# Reading the interface between a minibinder and RibT

A phenylalanine on a strand of the protein RibT offers its aromatic ring to a binder, at a site that also takes in neighbouring strands, loops and a helix. The binder studied here is an 85-residue helical miniprotein.

Target sequence: MLIQYKKDFEKTTMGLLSYLPDFKNLDNLKDEMRLNQAKNDFQLFLYRNDESNIIGVIGTQNDDHFIVIRYLSLAPGYRDEEHERKILSDLKDNYPNKKITALPEFTYLLKLDKNND

Starting binder sequence: SLSDPELLLELLKLVLQYSKKFRGKIVKRAEKKLKEGGLSAKEYKKEVLNIIKEVAKEYAYSDDDKKELKKIYNIVKIAFEESDN

Predicted starting complex, target first:
């Protein structure tokens, strides 16, 4: 289940984002957190599993016709296609009238949707 | 699916927004082809993929450039394929 980012989740969110290569650098991570708060079209979602644990974060850019996946990070032990497919399904449910696309590093996620449709 | 070449250009710009070295060359030519008109969405997708190949032949001088443009081609191809769903 995707939930919208709130400031209460900042520490958990930064921990999950730090698994991404660009955000292993703390200054880059702080800049990204500021960017997500500053830009109206950027949104973070947290992924909560069936046990109500937050195990993932997805960054999105909301465009008129598209939702752009900017990045996806899953906690260790949850990095598999099953969790990626669930997150994509939930994202589509949040934006039923938009097409999902992705930045280059996350384009592989688009193929997972194709196989399930 | 996306049946409008203007939406395909929008998609191209979004997918390549951080691909700084070759983005301008690709997008400028894709905009010119759109303004010329007369292409279906299917034809426009083929033209954009051909533009990426042309940019690769004209501007990819290093092995790193060639790898980057091959990556760009594949990424845009996948994004365009998903637009049909």
């Amino acid at each position: 289940m995707l939930i919208q980012y709130k400031k209460d989740f900042e520490k958990t969110t930064m921990g999950l984002l730090s698994y991404l290569p660009d955000f292993k650098n703390l200054d880059n991570l702080k800049d990204e957190m500021r960017l997500n708060q500053a830009k109206n079209d950027f949104q973070l979602f947290l992924y909560r599993n069936d046990e109500s644990n937050i195990i993932g974060v997805i960054g999105t850019q909301n465009d008129d016709h598209f939702i752009v996946i900017r990045y996806l990070s899953l906690a260790p032990g949850y990095r598999d296609e099953e969790h990626e497919r669930k997150i994509l399904s939930d994202l589509k449910d949040n934006y039923p009238n938009k097409k999902i696309t992705a930045l280059p590093e996350f384009t592989y996620l688009l193929k997972l949707d194709k196989n399930n449709d | 699916s996306l049946s409008d070449p203007e939406l395909l250009l929008e998609l191209l710009k979004l997918v390549l927004q951080y691909s700084k070295k070759f983005r301008g060359k690709i997008v400028k030519r894709a905009e010119k082809k759109l303004k010329e008109g007369g292409l279906s969405a299917k034809e426009y997708k083929k033209e954009v993929l051909n533009i990426i190949k042309e940019v690769a032949k004209e501007y990819a001088y290093s092995d790193d450039d060639k790898k980057e443009l091959k990556k760009i081609y594949n990424i845009v191809k996948i994004a365009f394929e998903e637009s049909d769903n």

All structures are computer models, and every effect on binding is predicted from their interfaces rather than measured. At the start, binder helix 1 lies against that phenylalanine, target F66, while helix 4 meets target P104, T107, L110 and K111. Each design is made from and compared with the parent, meaning the best design so far.

## 1. L7W

Q: Binder L7, in helix 1, rests against target H65. Is L7W predicted to strengthen or weaken the complex?

A: Weaken it greatly, so L7 stays. The variant has no reliable modelled placement, leaving no contacts to inspect. Tryptophan may be too bulky beside this target loop.

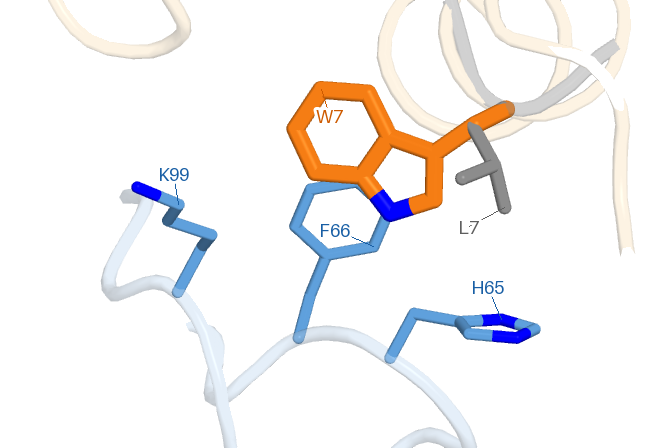
L7W, laid onto the parent's pose, with the old side chain gray, the new one orange, and target H65, F66 and K99 blue. In every panel, a dashed line is a polar contact in that particular model; only those that persist from model to model count as bonds in the text.

## 2. Q17Y

Q: Binder Q17, in the loop after helix 1, hydrogen-bonds to target Q61 and touches target L103. Is the Q17Y variant expected to bind more tightly than the parent?

A: No; predicted binding is far weaker, and Q17 stays. No dependable bound arrangement emerges. A large, rigid tyrosine probably cannot reproduce the hydrogen bond of glutamine's flexible amide.

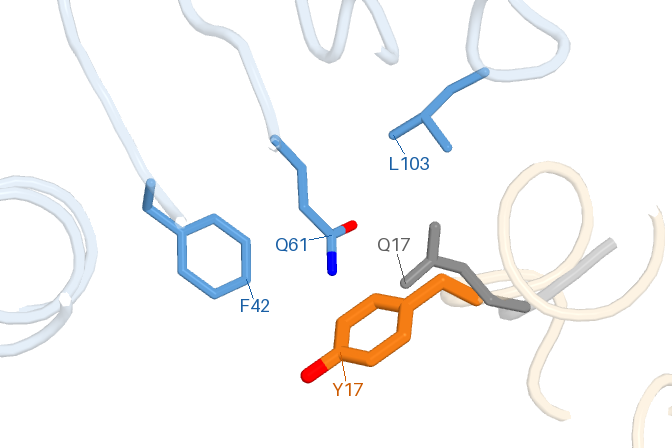
Q17Y beside target F42, Q61 and L103.

## 3. L11V/L14V

Q: In binder helix 1, L11 contacts target F66 and T101, and L14 contacts target D63, F66 and V68. Predict the direction in which L11V/L14V shifts affinity.

A: Downward; computed affinity drops sharply, and the parent stands. The binder's placement becomes uncertain. Valine is shorter than leucine and less suited to helices, so it may fail to cover target F66, though neither substitution can be blamed individually.

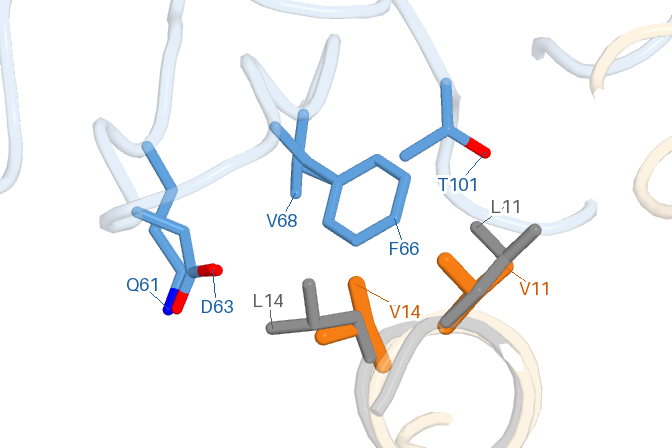
L11V/L14V, laid onto the parent's pose, with target Q61, D63, F66, V68 and T101.

## 4. E82Y

Q: Binder E82, in helix 4, lies against target L110. Characterise the predicted binding outcome of E82Y.

A: Greatly improved binding in the model, making this the new parent. Y82 contacts both target L110 and K111, and binder S83 gains hydrogen bonds to target T101 and the backbone of target I100. An aromatic ring plausibly covers leucine and lysine's hydrocarbon stem better than a charged glutamate does.

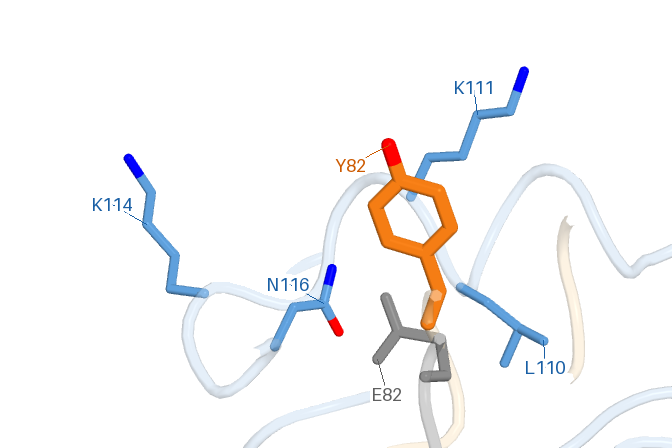
E82Y with target L110, K111, K114 and N116.

## 5. Y82I

Q: Binder Y82 now spans target L110 and K111. In your opinion, does Y82I push predicted affinity up or down?

A: Down, by a wide margin, so Y82 stays. I82 still touches target L110 but misses K111, and both hydrogen bonds from binder S83 disappear. Hydrophobicity alone seems insufficient here; the ring's reach and breadth probably matter.

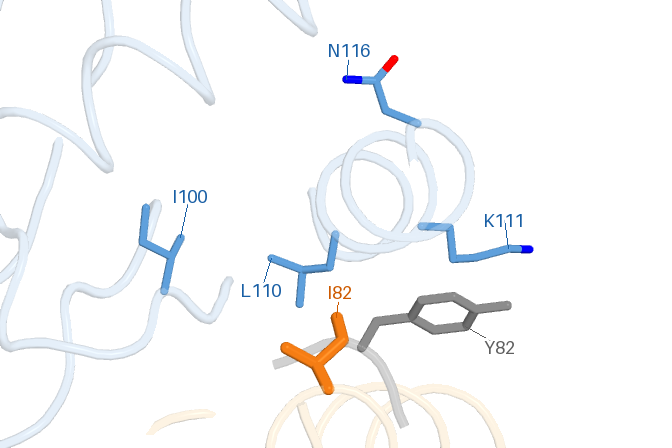
Y82I with target I100, L110, K111 and N116.

## 6. Q17M/R23G

Q: Binder Q17 engages target Q61 and L103, while binder R23, in helix 2, has no consistent target contact. True or false: Q17M/R23G strengthens predicted binding.

A: False; it becomes much weaker, and neither substitution is kept. The complex cannot be modelled with confidence. Methionine approximates glutamine's size but lacks its hydrogen-bonding amide, and glycine may loosen helix 2. Either change could be responsible.

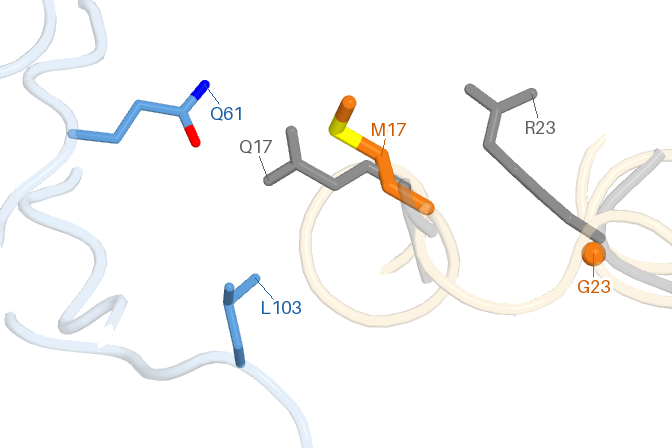
Q17M/R23G, laid onto the parent's pose, with target Q61 and L103.

## 7. Q17I

Q: Binder Q17 pairs a hydrogen bond to target Q61 with packing against target L103. Does Q17I strengthen or weaken the modelled complex?

A: It weakens it severely, and Q17 remains. Again there is no trustworthy placement. Tyrosine, methionine and isoleucine all remove the amide, which suggests that its bond to target Q61 helps position the binder.

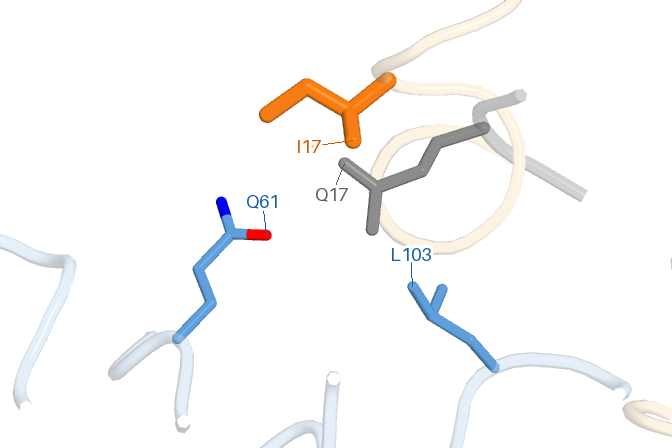
Q17I next to target Q61 and L103.

## 8. S83F

Q: Binder S83, in the loop after helix 4, hydrogen-bonds to target T101 and the backbone of target I100. Is the S83F variant predicted to bind more tightly than the parent?

A: No, predicted binding is essentially unchanged, and the parent stands. F83 gives up those bonds and lies against target F66, K99 and N115. Binder Y82 leaves target K111, touches target N115 and hydrogen-bonds to target D113. The gains and losses appear to cancel.

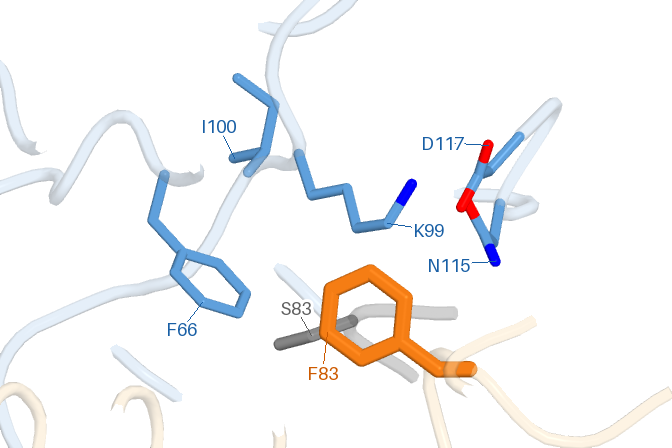
S83F, with the parent laid onto the new pose, near target F66, K99, I100, N115 and D117.

## 9. I75G

Q: Binder I75, in helix 4, presses on target P104 and T107. Predict the direction in which I75G shifts affinity.

A: Upward; computed affinity rises, and G75 is carried forward. Glycine only grazes those residues, but new contacts form between binder L7 and target F66, binder V15 and target P104, and binder K71 and target E105. Binder E10 loses contact with target F66 and moves away from the like-charged target D63. Glycine usually costs helix stability, but removing bulk here may let the rest of the binder settle more closely.

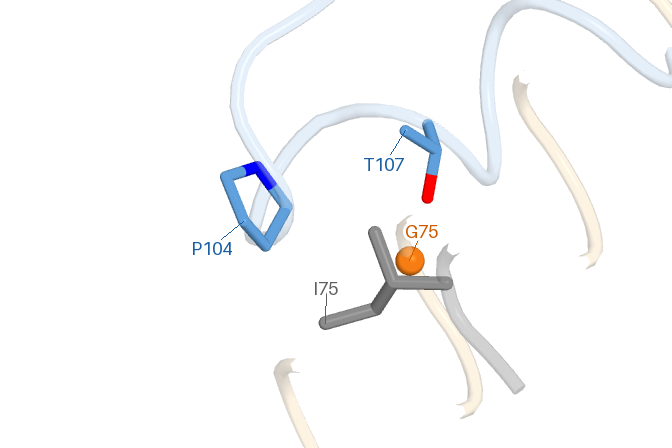
I75G opposite target P104 and T107.

## 10. G75R

Q: Binder G75 scarcely reaches target P104 and T107. Characterise the predicted binding outcome of G75R.

A: Badly impaired binding in the model, so G75 stays. R75 contacts target P104, and the binder shifts: its L7, V15 and Y18 lose target F66, P104 and L103, respectively. Binder E10 gains a hydrogen bond to the backbone of target H65 but also comes against the negative target D63. Arginine probably acts as a wedge, consistent with glycine outperforming isoleucine.

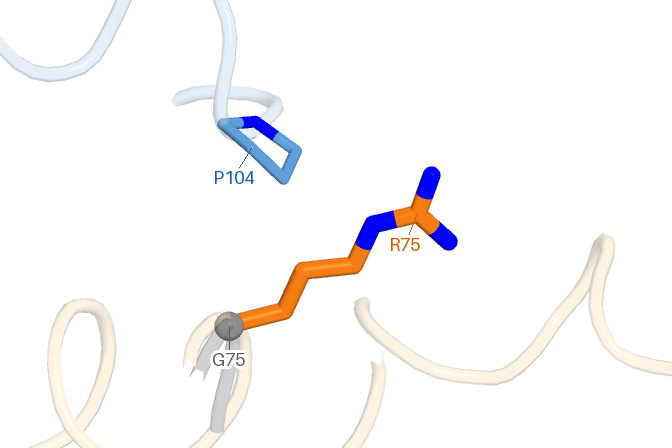
G75R, with the parent laid onto the new pose, beside target P104.

## 11. G75L/I78L

Q: In binder helix 4, G75 skims target P104 and T107, and I78 rests on target T107 and K111. Would you expect G75L/I78L to push affinity up or down?

A: Down; predicted affinity falls steeply, and the parent is retained. No convincing bound position emerges. Renewed crowding at position 75 would fit the other variants there, but the altered branching at 78 may also contribute.

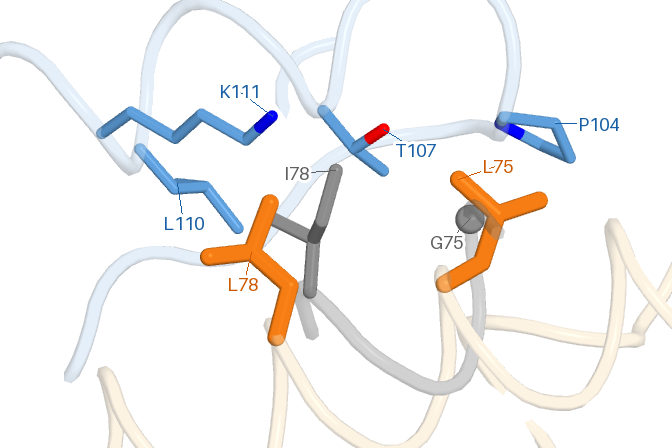
G75L/I78L with target P104, T107, L110 and K111.

## 12. L11Q/S83F

Q: Binder L11 touches target F66 and T101, while binder S83 hydrogen-bonds to target T101 and the backbone of target I100. True or false: L11Q/S83F strengthens predicted binding.

A: True, it improves, and both substitutions enter the parent. Q11 keeps leucine's contacts and adds a hydrogen bond to target T101. F83 lies against target F66 and K99, with a backbone hydrogen bond to K99. Binder L2 moves from target F66 to H65, and binder E10 hydrogen-bonds to that histidine while nearing target D63.

Glutamine may replace serine as the polar partner of target T101, letting the phenylalanine's packing pay off. S83F alone is neutral in an earlier parent, but L11Q is not tested alone, so the credit belongs to the pair.

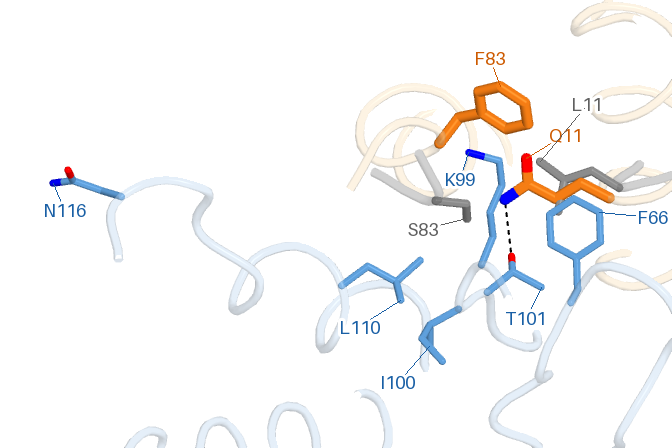
L11Q/S83F among target F66, K99, I100, T101, L110 and N116.

## 13. Y18Q/I78V

Q: Binder loop residue Y18 touches target L103, and binder I78 touches target T107 and K111. Is Y18Q/I78V predicted to strengthen or weaken the complex?

A: Neither, so the parent stands. Q18 and V78 keep the same target partners, suggesting that these contacts can be made by somewhat smaller side chains.

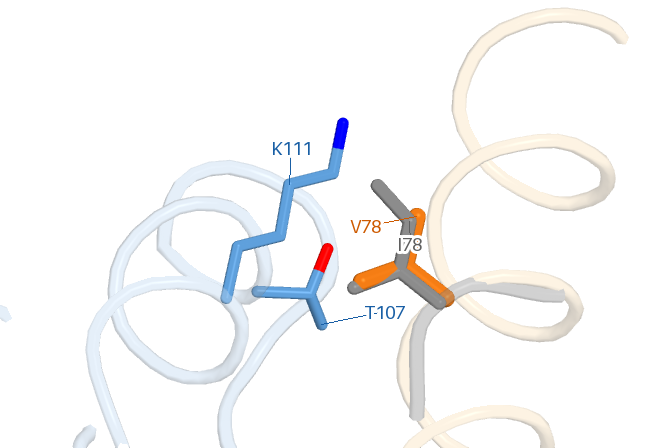
I78V against target T107 and K111.

## 14. L14I/A79L

Q: Binder L14 contacts target D63, F66 and V68, while binder A79, in helix 4, just brushes target T101, T107 and L110. Is the L14I/A79L variant expected to bind more tightly than the parent?

A: No; predicted binding is weaker, and both substitutions are dropped. I14 trades target F66 for Q61, and L79 presses on target T107. Binder V15 moves from target P104 to T101 and A102, while binder E10 loses its bond to target H65 and draws away from target D63. Poorer coverage of target F66 or added bulk at binder position 79 could explain the decline.

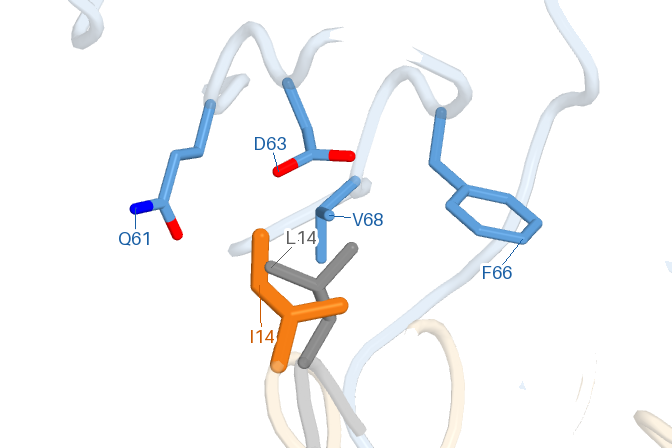
L14I with target Q61, D63, F66 and V68.

## 15. Q11I/Y61K

Q: Binder Q11 touches target F66 and T101 and hydrogen-bonds to the latter. Binder Y61, in a loop, has no lasting target contact. Predict the direction in which Q11I/Y61K shifts affinity.

A: Downward; computed affinity is far lower, and the parent is kept. I11 retains target F66 but loses T101 entirely, while binder K61 likewise makes no lasting contact. Losing the bond to target T101 is a plausible cause, although an effect of Y61K on the binder's fold cannot be excluded.

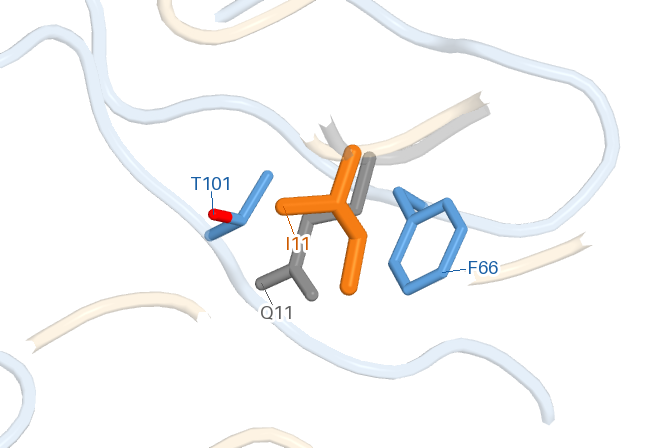
Q11I beside target F66 and T101.

## 16. V15I/Y18F

Q: Binder V15, in helix 1, meets target P104, and binder Y18 meets target L103. Characterise the predicted binding outcome of V15I/Y18F.

A: Essentially unchanged binding in the model, so neither substitution is adopted. I15 and F18 keep the same partners, and binder N85 picks up a contact with target N115. These conservative changes seem to preserve the packing without adding much.

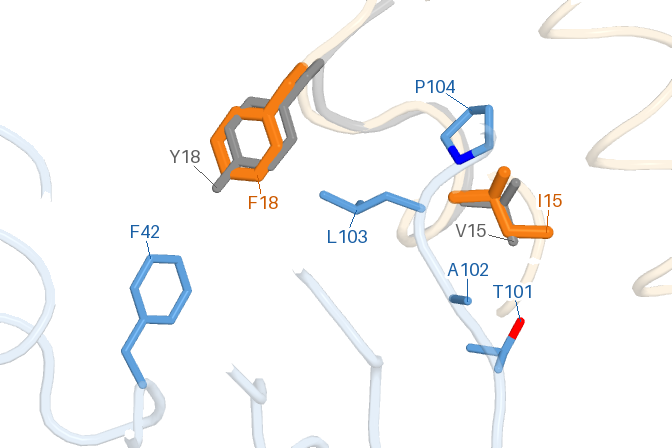
V15I/Y18F with target F42, T101, A102, L103 and P104.

## What RibT wants from a binder

The best of the series is design 12, which carries L11Q/I75G/E82Y/S83F relative to the start. It is predicted to bind far better than the starting design, and its interface is modelled with confidence.

Final binder sequence: SLSDPELLLEQLKLVLQYSKKFRGKIVKRAEKKLKEGGLSAKEYKKEVLNIIKEVAKEYAYSDDDKKELKKIYNGVKIAFEYFDN

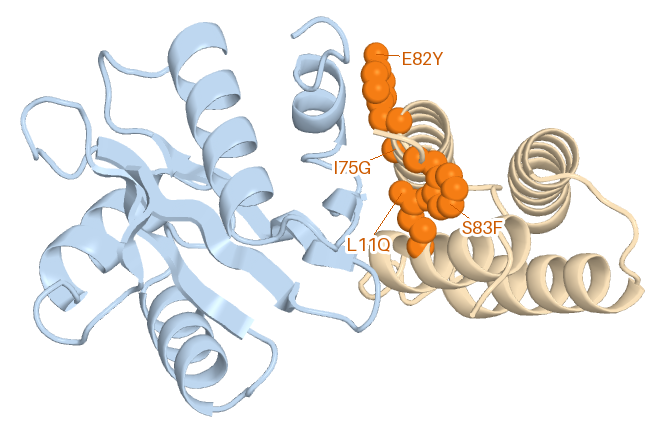
The whole final complex, with the target pale blue, the binder pale orange and the side chains that differ from the start as orange spheres.

Around target H65, F66 and V68, the predictions favor nonpolar packing from binder L7 and L14, joined by F83 when it is paired with Q11. They also favor glutamines at binder positions 11 and 17, which combine packing with hydrogen bonds to target T101 and Q61, respectively.

On binder helix 4, they favor tyrosine at 82, broad enough to span target L110 and K111, and glycine at 75, opposite target P104. In the final model, binder V15 reaches that proline and binder K71 forms a salt bridge with target E105. Binder positions 15, 18 and 78 tolerate some modest changes, at least in the pairs V15I/Y18F and Y18Q/I78V.

The predictions argue against tryptophan at 7, losing the amide at 17, bulk at 75, and glutamate or isoleucine at 82. Beta-branched residues at 11 or 14 also look unfavorable, though that evidence comes only from paired substitutions.